# Redesigning a minibinder against a DUF6916 family protein

The target is a DUF6916 family protein from Roseateles.

Target sequence: MEPSYPQHQTFAPLLGERFELQYAGGETLSAELIEARPLGKAWLEGGRAPFSLLFKGPSAPALPQQIFRLAHPALQALDVFLVPVEAHADGVRYEAVFN

Starting binder sequence: SALTPAEMKALERFQEMAREFRDEVLEVAKNGEPIEPLIEKYEEEFSEAAKEDPEFRKLYEKAKNQVFNQFMYIHDKLQ

A model of the two together, with the target as the first chain:
């Protein structure tokens, strides 16, 4: 377990803030953290409590699921697998699940 | 910074494998089938690719748990 592995508490103070998501080819997408939700008890005995993050990106481009390099001034950069889960008029929602 | 050709190839392979896994997860969820056989199948497939390709192994070590957690969560939500 890495000492700086993110927890729900890492992201909750950053609700409403914009993150940069770097993807293949070095391109970036700006997205807002709109939800950080606990998912209940740890799935494994002695493990971390699971949580989800939901990011709202622009309606175009709509990106496929992939690993993004997530950046925000308050965090060290980290690689996050994001899945597009909803497309709305005001943007595409991307979800990550951690445990 | 720009990815090398080897890094790009590994990334494309990783993302294609994750897409295939997701497609199968959605199918078994639609049919009311358990996810465990797919977990076993894809743990083997990702692990074999990681043995073959050091760039794939780097991606696997960074993202495996998130990929598997996401698809287990999607399967659970659709039950």
């Amino acid at each position: 377990m890495e000492p700086s592995y993110p927890q729900h508490q890492t992201f909750a103070p950053l609700l409403g803030e914009r993150f940069e998501l770097q993807y293949a080819g070095g391109e970036t997408l700006s997205a807002e953290l709109i939800e950080a939700r606990p998912l209940g008890k740890a799935w494994l005995e002695g493990g971390r409590a699971p949580f989800s993050l939901l990011f709202k990106g622009p309606s175009a481009p709509a990106l496929p699921q992939q690993i993004f390099r997530l950046a925000h001034p308050a965090l060290q950069a980290l690689d996050v697998f994001l899945v597009p889960v909803e497309a709305h008029a005001d943007g595409v929602r991307y979800e990550a699940v951690f445990n | 910074s720009a990815l090398t050709p080897a890094e790009m190839k590994a990334l494309e392979r990783f993302q294609e494998m994750a897409r295939e896994f997701r497609d199968e997860v959605l199918e078994v969820a639609k049919n009311g089938e358990p996810i465990e056989p797919l977990i076993e199948k894809y743990e083997e497939e990702f692990s074999e690719a990681a043995k073959e390709d050091p760039e794939f192994r780097k991606l696997y070590e960074k993202a495996k748990n998130q990929v598997f957690n996401q698809f287990m969560y999607i399967h659970d939500k659709l039950q």

None of these binders has been made or assayed, and all structures and binding effects are computed predictions.

## Design 1: Tyr73→Lys

With Tyr73→Lys, the binder is predicted to bind worse than the starting sequence, which remains the current lead. Tyr73, on the binder's third helix, rests against target Leu39 and Val97. The lysine variant cannot be placed on the target with confidence, so its contacts are unknown. A flat ring probably covers these nonpolar side chains better than a flexible, charged chain can.

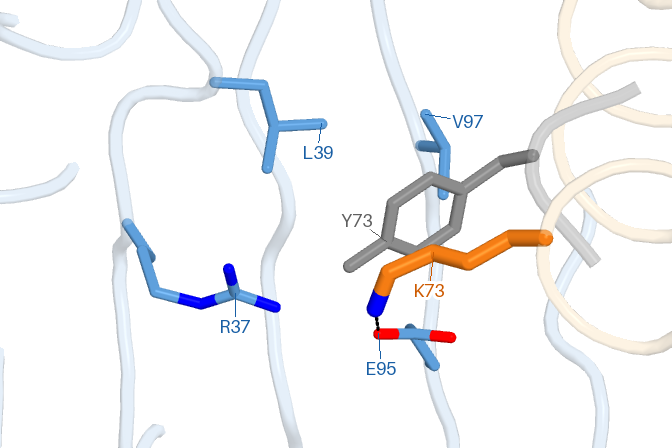
Tyr73→Lys, with the old side chain in gray, the new one in orange, and target Arg37, Leu39, Glu95 and Val97 in blue. Dashes in these pictures mark polar contacts in a single prediction; the text goes by what most predictions agree on, which may be fewer bonds.

## Design 2: Lys62→Arg

Lys62→Arg is inferior by the score and is dropped. In the current lead, Lys62 of helix 3 lies against target Asp79 and forms a salt bridge with it, close to the positive charge of target Arg69. No reliable complex emerges with arginine. The charge is conserved, but the broader guanidinium group may have trouble reaching the aspartate while staying clear of the target's own arginine.

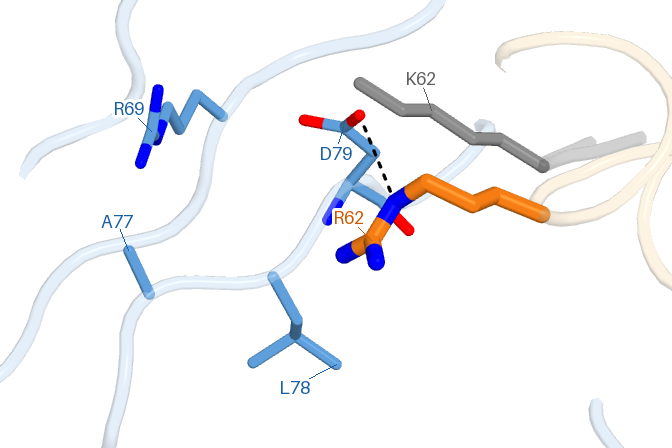
Lys62→Arg near target Arg69 and Asp79.

## Design 3: Val67→Thr

After Val67→Thr, predicted binding is far worse, so valine stays. Binder Val67, in helix 3, contacts the ring of target Phe81, whereas the threonine variant has no dependable binding geometry. Threonine is nearly the same shape as valine, with a hydroxyl in place of one methyl group. So large a loss from so small a difference suggests that this position needs a nonpolar surface.

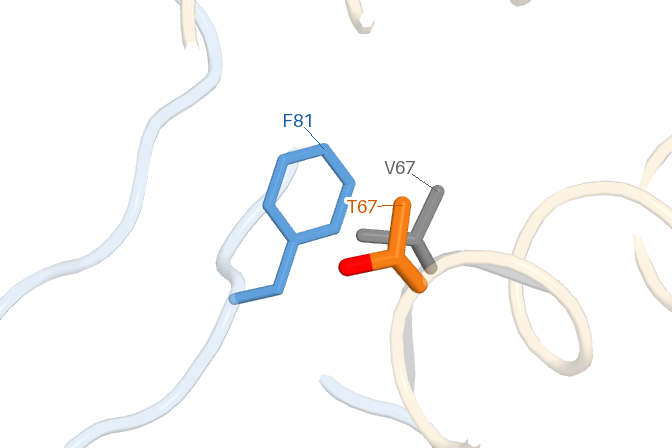
Val67→Thr beside target Phe81.

## Design 4: Ala18→Lys

The design carrying Ala18→Lys is far inferior by the score and is set aside. Ala18, in binder helix 1, touches target Phe81 and makes a backbone hydrogen bond to target Gln65. How the lysine variant would sit is uncertain. Alanine lets a helix approach its partner closely, and there is probably little room here for a long, charged side chain.

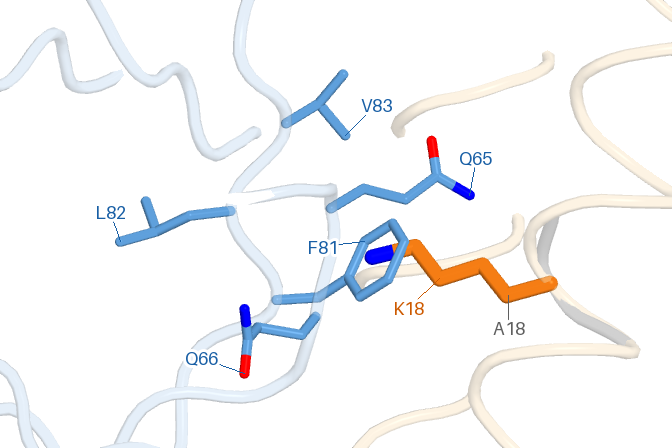
Ala18→Lys, with the variant overlaid on the current lead's pose, near target Gln65, Gln66, Phe81 and Val83.

## Design 5: Asn69→Ala

The Asn69→Ala design is predicted to bind better and becomes the current lead. Asn69, in binder helix 3, contacts target Trp43, Val97 and Asn99, with a hydrogen bond to the last. Alanine only grazes these residues and target Leu44.

Nearby, binder Asn65 gains contact with target Leu44, and binder Gln66 with target Phe81. Binder Gln70 exchanges its hydrogen bonds to target Glu95 and the Val97 backbone for one to the Glu95 backbone. The smaller residue may let the helix settle more comfortably, outweighing the lost bonds.

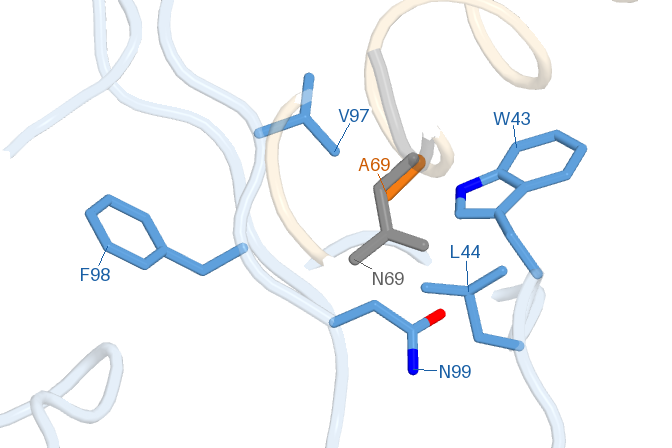
Asn69→Ala among target Trp43, Leu44, Val97 and Asn99.

## Design 6: Ala69→Phe

Ala69→Phe gives a design far inferior by the score, and alanine is retained. Where alanine makes only light contact, phenylalanine presses against target Trp43, Val97 and Asn99 and reaches Pro50. However, binder Asn65 and Met72 both lose target Leu44, and binder Gln66 loses target Val80. The ring appears to act as a wedge, making its own contacts at its neighbors' expense.

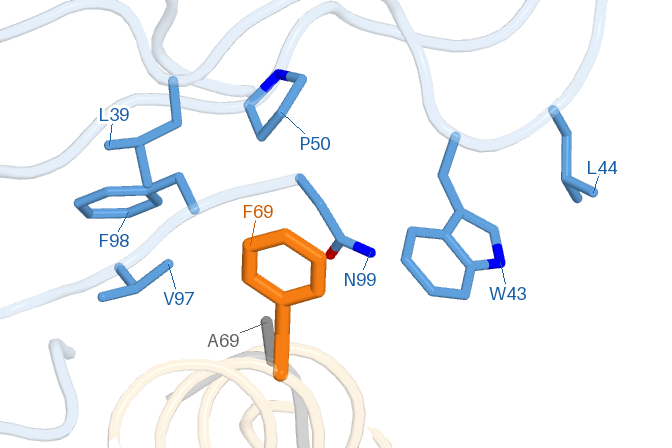
Ala69→Phe with target Trp43, Leu44, Pro50, Val97 and Asn99.

## Design 7: Gln15→Phe

With Gln15→Phe in helix 1, the binder is predicted to bind worse, and the change is not kept. Both side chains lie against target Gln66. Across the interface, binder Ala69 moves closer to target Asn99, but binder Asn65 loses target Leu44 and binder Met72 loses target Trp43 and Leu44. Glutamine may be the better match for a polar neighbor, although the local contacts do not explain the distant losses.

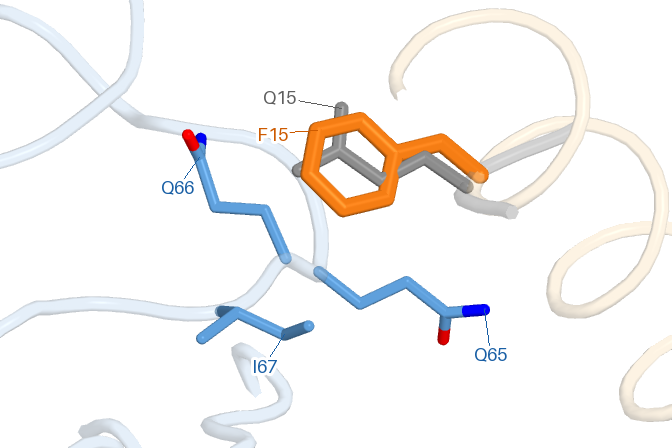
Gln15→Phe next to target Gln65, Gln66 and Ile67.

## Design 8: Val67→Trp

By the score, Val67→Trp is far inferior to the current lead, which keeps its valine. That valine meets target Phe81, while the tryptophan variant yields no trustworthy arrangement of the two proteins. The large indole probably does not fit. Together with the threonine result, this suggests that binder position 67 must be compact as well as nonpolar.

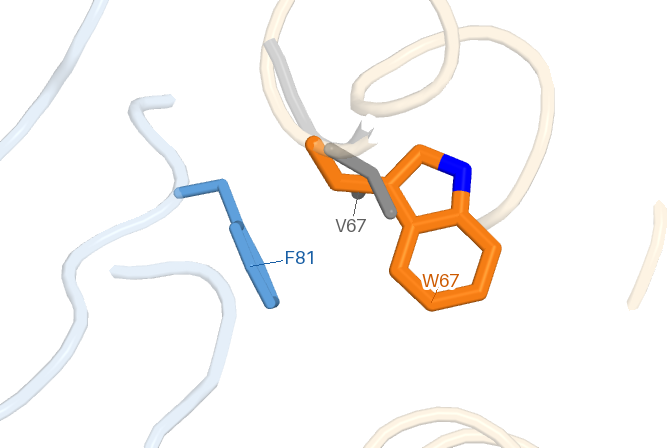
Val67→Trp beside target Phe81.

## Design 9: Met72→Arg

Met72→Arg leaves predicted binding about the same, so the current lead stands. Met72, in binder helix 3, lies across Trp43 and Leu44 of a target loop, and arginine retains only Trp43. Binder Asn65 also loses target Leu44, and binder Asp76 loses its salt bridge to target Lys41, while binder Ala69 gains contact with target Asn99. Arginine's long side chain may cover enough of the tryptophan to stand in for methionine.

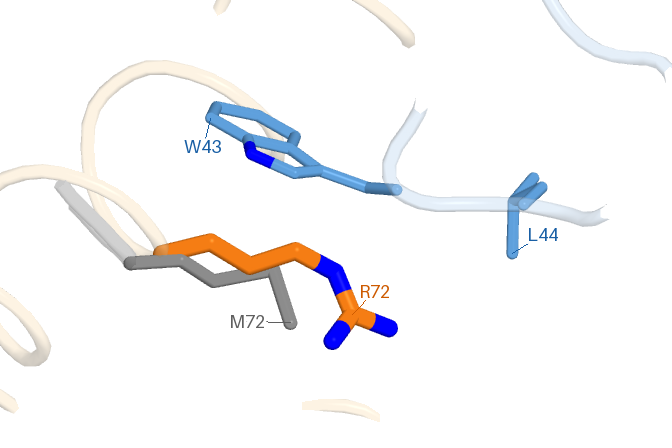
Met72→Arg with target Trp43 and Leu44.

## Design 10: Gln66→Ala

The binder with Gln66→Ala is predicted to bind far worse and is discarded. From helix 3, binder Gln66 hydrogen-bonds to the backbone of target Asp79 and Phe81 and nestles against target Val80, Phe81 and Phe98. With alanine, the binder's placement becomes uncertain. An amide can both donate and accept hydrogen bonds along a strand, which a methyl group cannot do, so this glutamine is likely an anchor.

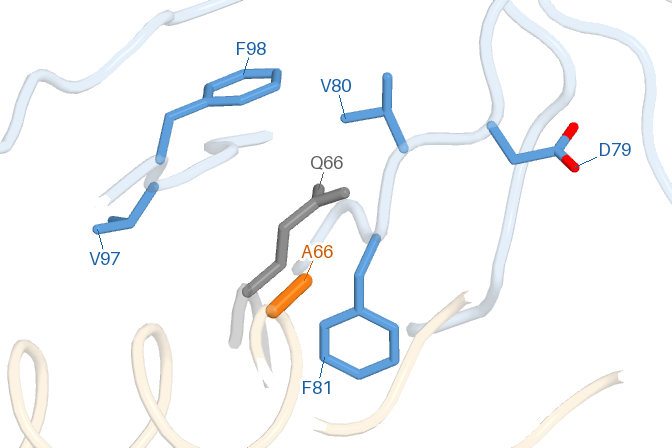
Binder Gln66→Ala near target Asp79, Val80, Phe81 and Phe98.

## Design 11: Ala63→Leu

Ala63→Leu is superior by the score and joins Asn69→Ala in the current lead. Alanine at this helix 3 position touches target Ile67, and leucine extends to target Asp79 as well. Binder Leu11 gains contact with target Ile67 as binder Leu59 loses it, and binder Gln66 no longer rests against target Phe81. The larger aliphatic side chain probably fills space over the target's strands that alanine leaves open.

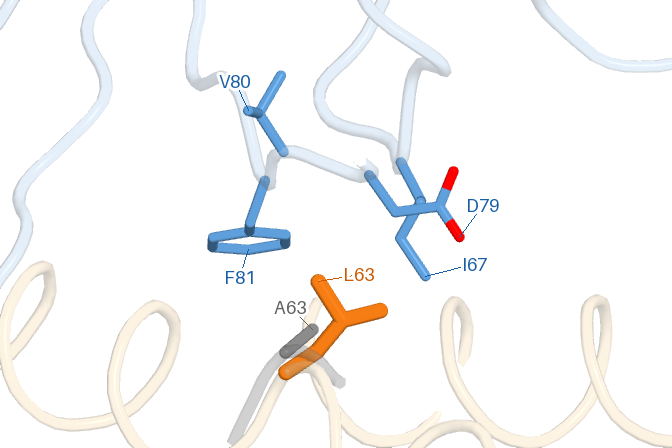
Ala63→Leu with target Ile67, Asp79, Val80 and Phe81.

## Design 12: Tyr73→His

With Tyr73→His, the binder is predicted to bind better, and this design becomes the current lead. Tyrosine here contacts target Leu39, Trp43, Glu95 and Val97 and hydrogen-bonds to target Arg37. Of these partners, histidine keeps Leu39, Trp43 and Val97. Binder Asp76 gains packing against target Lys41, while binder Gln66 loses target Val80.

The contacts alone do not clearly explain the gain. One reading, consistent with the lysine result, is that the site prefers a flat ring and accommodates a smaller one more easily.

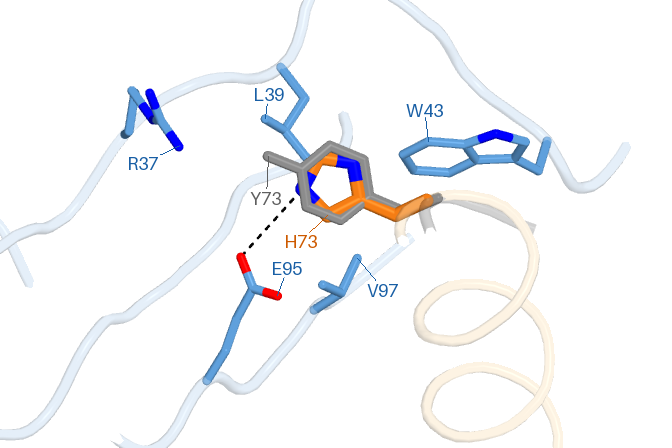
Tyr73→His among target Arg37, Leu39, Trp43, Glu95 and Val97.

## Design 13: Glu52→Lys

Glu52→Lys is about level with the current lead by the score and is not adopted. Neither side chain at this position in binder helix 2 makes lasting contact with the target. Even a charge reversal seems to matter little when it lies away from the interface.

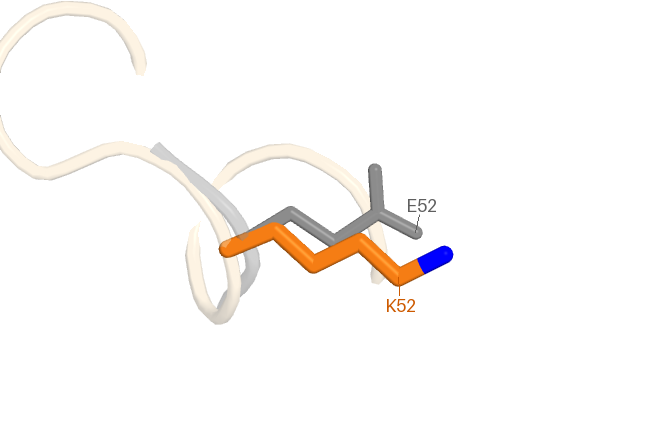
Glu52→Lys, with no target residue close enough to draw.

## Design 14: Glu55→Asp

Predicted binding is essentially unchanged by Glu55→Asp, and glutamate stays. The change shortens a side chain in binder helix 3 by one methylene group and preserves its charge. Neither version engages the target consistently, which probably explains the tolerance.

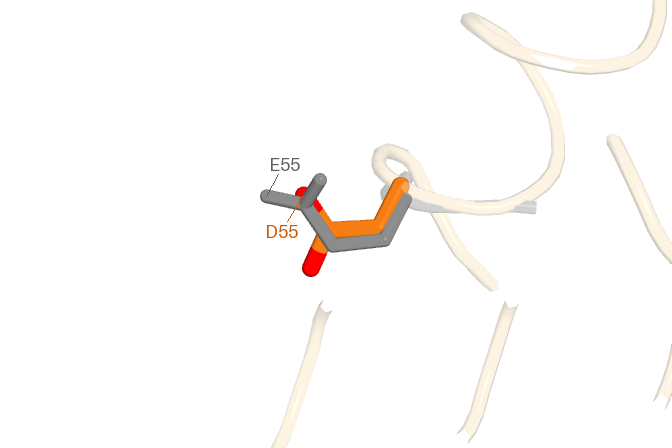
Glu55→Asp, with no target residue in drawing range.

## Design 15: Met8→Gln

The Met8→Gln design is predicted to bind about as well as the current lead and does not replace it. Neither methionine nor the more polar glutamine holds a contact with the target from this site in helix 1. Binder Gln66 regains target Val80, with no evident benefit.

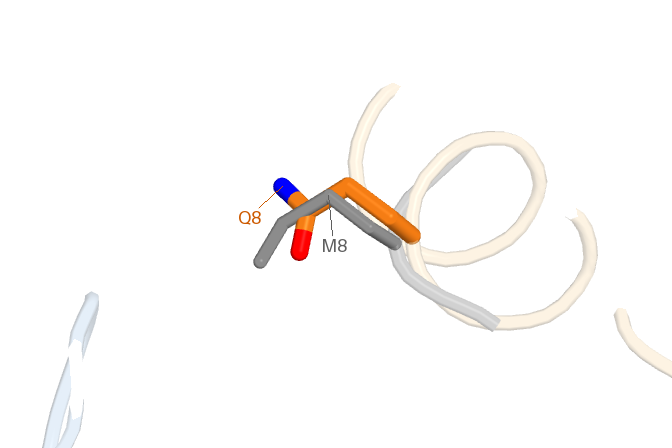
Met8→Gln, with no target residue near enough to appear.

## Design 16: Glu27→Arg

Glu27→Arg makes no appreciable difference by the score and is left out. This position in binder helix 1 has no persistent target partner before or after the change. As at binder position 52, the reversed charge presumably finds little on the target to attract or repel.

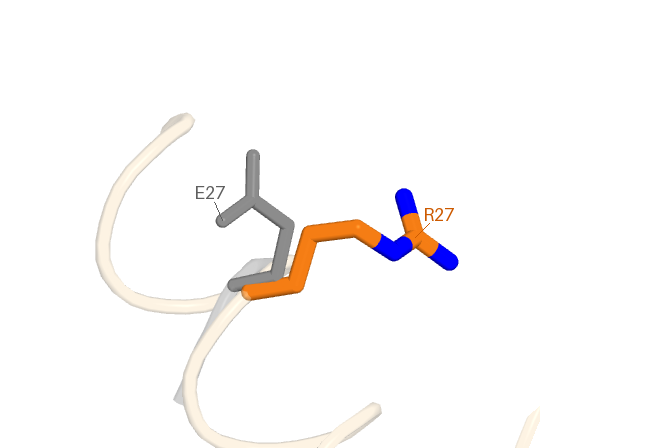
Glu27→Arg, with the target too distant to be shown.

## Design 17: Ala69→Gly

Ala69→Gly is inferior by the score, so the current lead keeps alanine. Alanine brushes target Trp43, Leu44, Val97 and Asn99, and glycine only the last two. Binder Met72 and His73 both lose target Trp43, and binder Asn65 loses target Leu44. Glycine lacks the methyl group and tends to loosen helices, either of which could unsettle these neighbors. Of the four residues tried here, alanine seems to balance small size and helix support best.

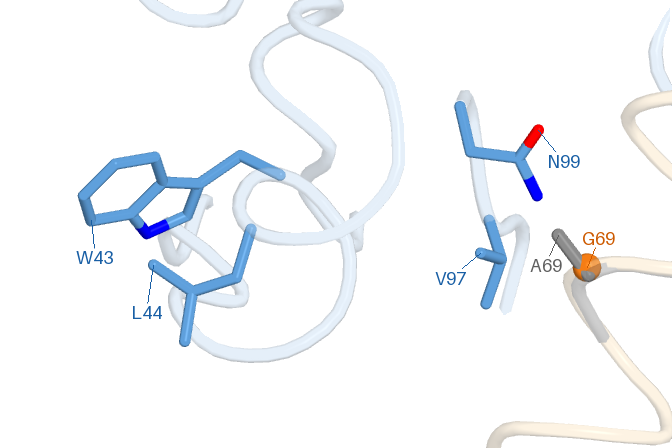
Ala69→Gly near target Trp43, Leu44, Val97 and Asn99.

## Design 18: Gln70→Asn

With Gln70→Asn, predicted binding is comparable to that of the current lead, which is retained. Both amides reach from binder helix 3 to target Phe81, Val83 and Val97 and hydrogen-bond to the backbone of target Glu95. Binder Gln66 also picks up target Val80, and binder Ala69 draws closer to target Val97. The shorter side chain apparently does the same job.

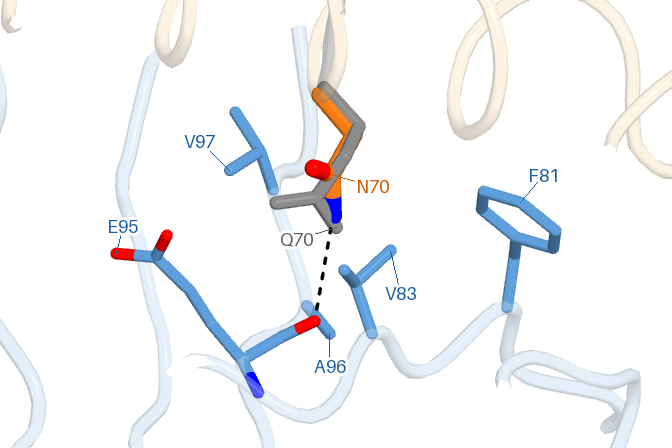
Gln70→Asn with target Phe81, Val83, Glu95 and Val97.

## Design 19: Met72→Gly

The Met72→Gly design is predicted to bind far worse, and methionine remains. Methionine covers target Trp43 and Leu44, whereas glycine scarcely reaches Trp43. Binder Asp76 loses its hydrogen bond to that tryptophan and binder Asn65 loses target Leu44, although binder Ala69 gains target Val97. Since arginine is tolerated here, the likely causes are the loss of a long side chain over the tryptophan and glycine's weak helix preference.

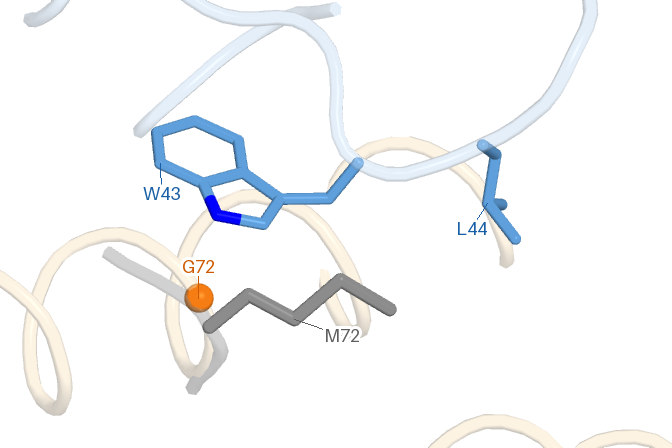
Met72→Gly beside target Trp43 and Leu44.

## The final design

The best design overall carries Ala63→Leu/Asn69→Ala/Tyr73→His. It is predicted to bind far better than the starting binder, and its interface is modelled with confidence.

Final binder sequence: SALTPAEMKALERFQEMAREFRDEVLEVAKNGEPIEPLIEKYEEEFSEAAKEDPEFRKLYEKLKNQVFAQFMHIHDKLQ

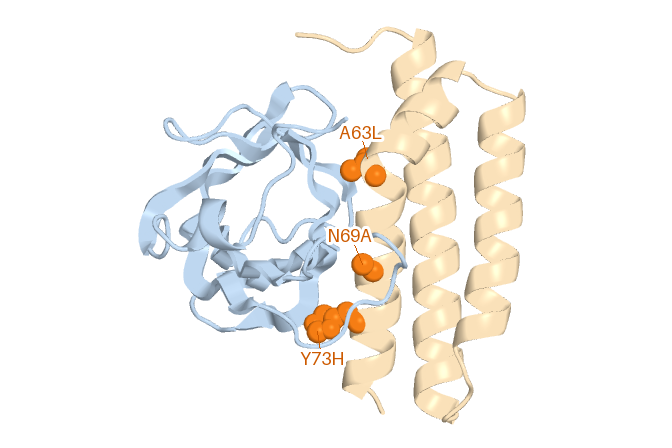
The whole final complex, with the target in pale blue, the binder in pale orange and the side chains that differ from the start as orange spheres.

## What this target wants from a binder

The predictions favor a binder that lays helices 1 and 3 over target Ile67 and Phe81 with nonpolar side chains of well-matched size. Binder Leu11, Phe14 and Leu63 gather around the isoleucine, with leucine preferred to alanine at 63. Binder Ala18, Val67 and Phe71 meet the phenylalanine, where position 18 appears to need a small residue and position 67 a compact, nonpolar one.

Around this core, the favored binder offers amides to the target's strand backbone: glutamine at 66, and glutamine or asparagine at 70. Lysine is preferred to arginine at binder position 62, opposite target Asp79. Toward the target loop bearing Leu39, Trp43 and Leu44, the predictions favor alanine at binder position 69, a long side chain such as methionine or arginine at 72, and histidine at 73.

They disfavor lysine at binder positions 18 and 73, phenylalanine at 15 and 69, threonine or tryptophan at 67, alanine at 66, and glycine at 69 and 72. The changes tried away from the interface, at binder positions 8, 27, 52 and 55, leave predicted binding about the same.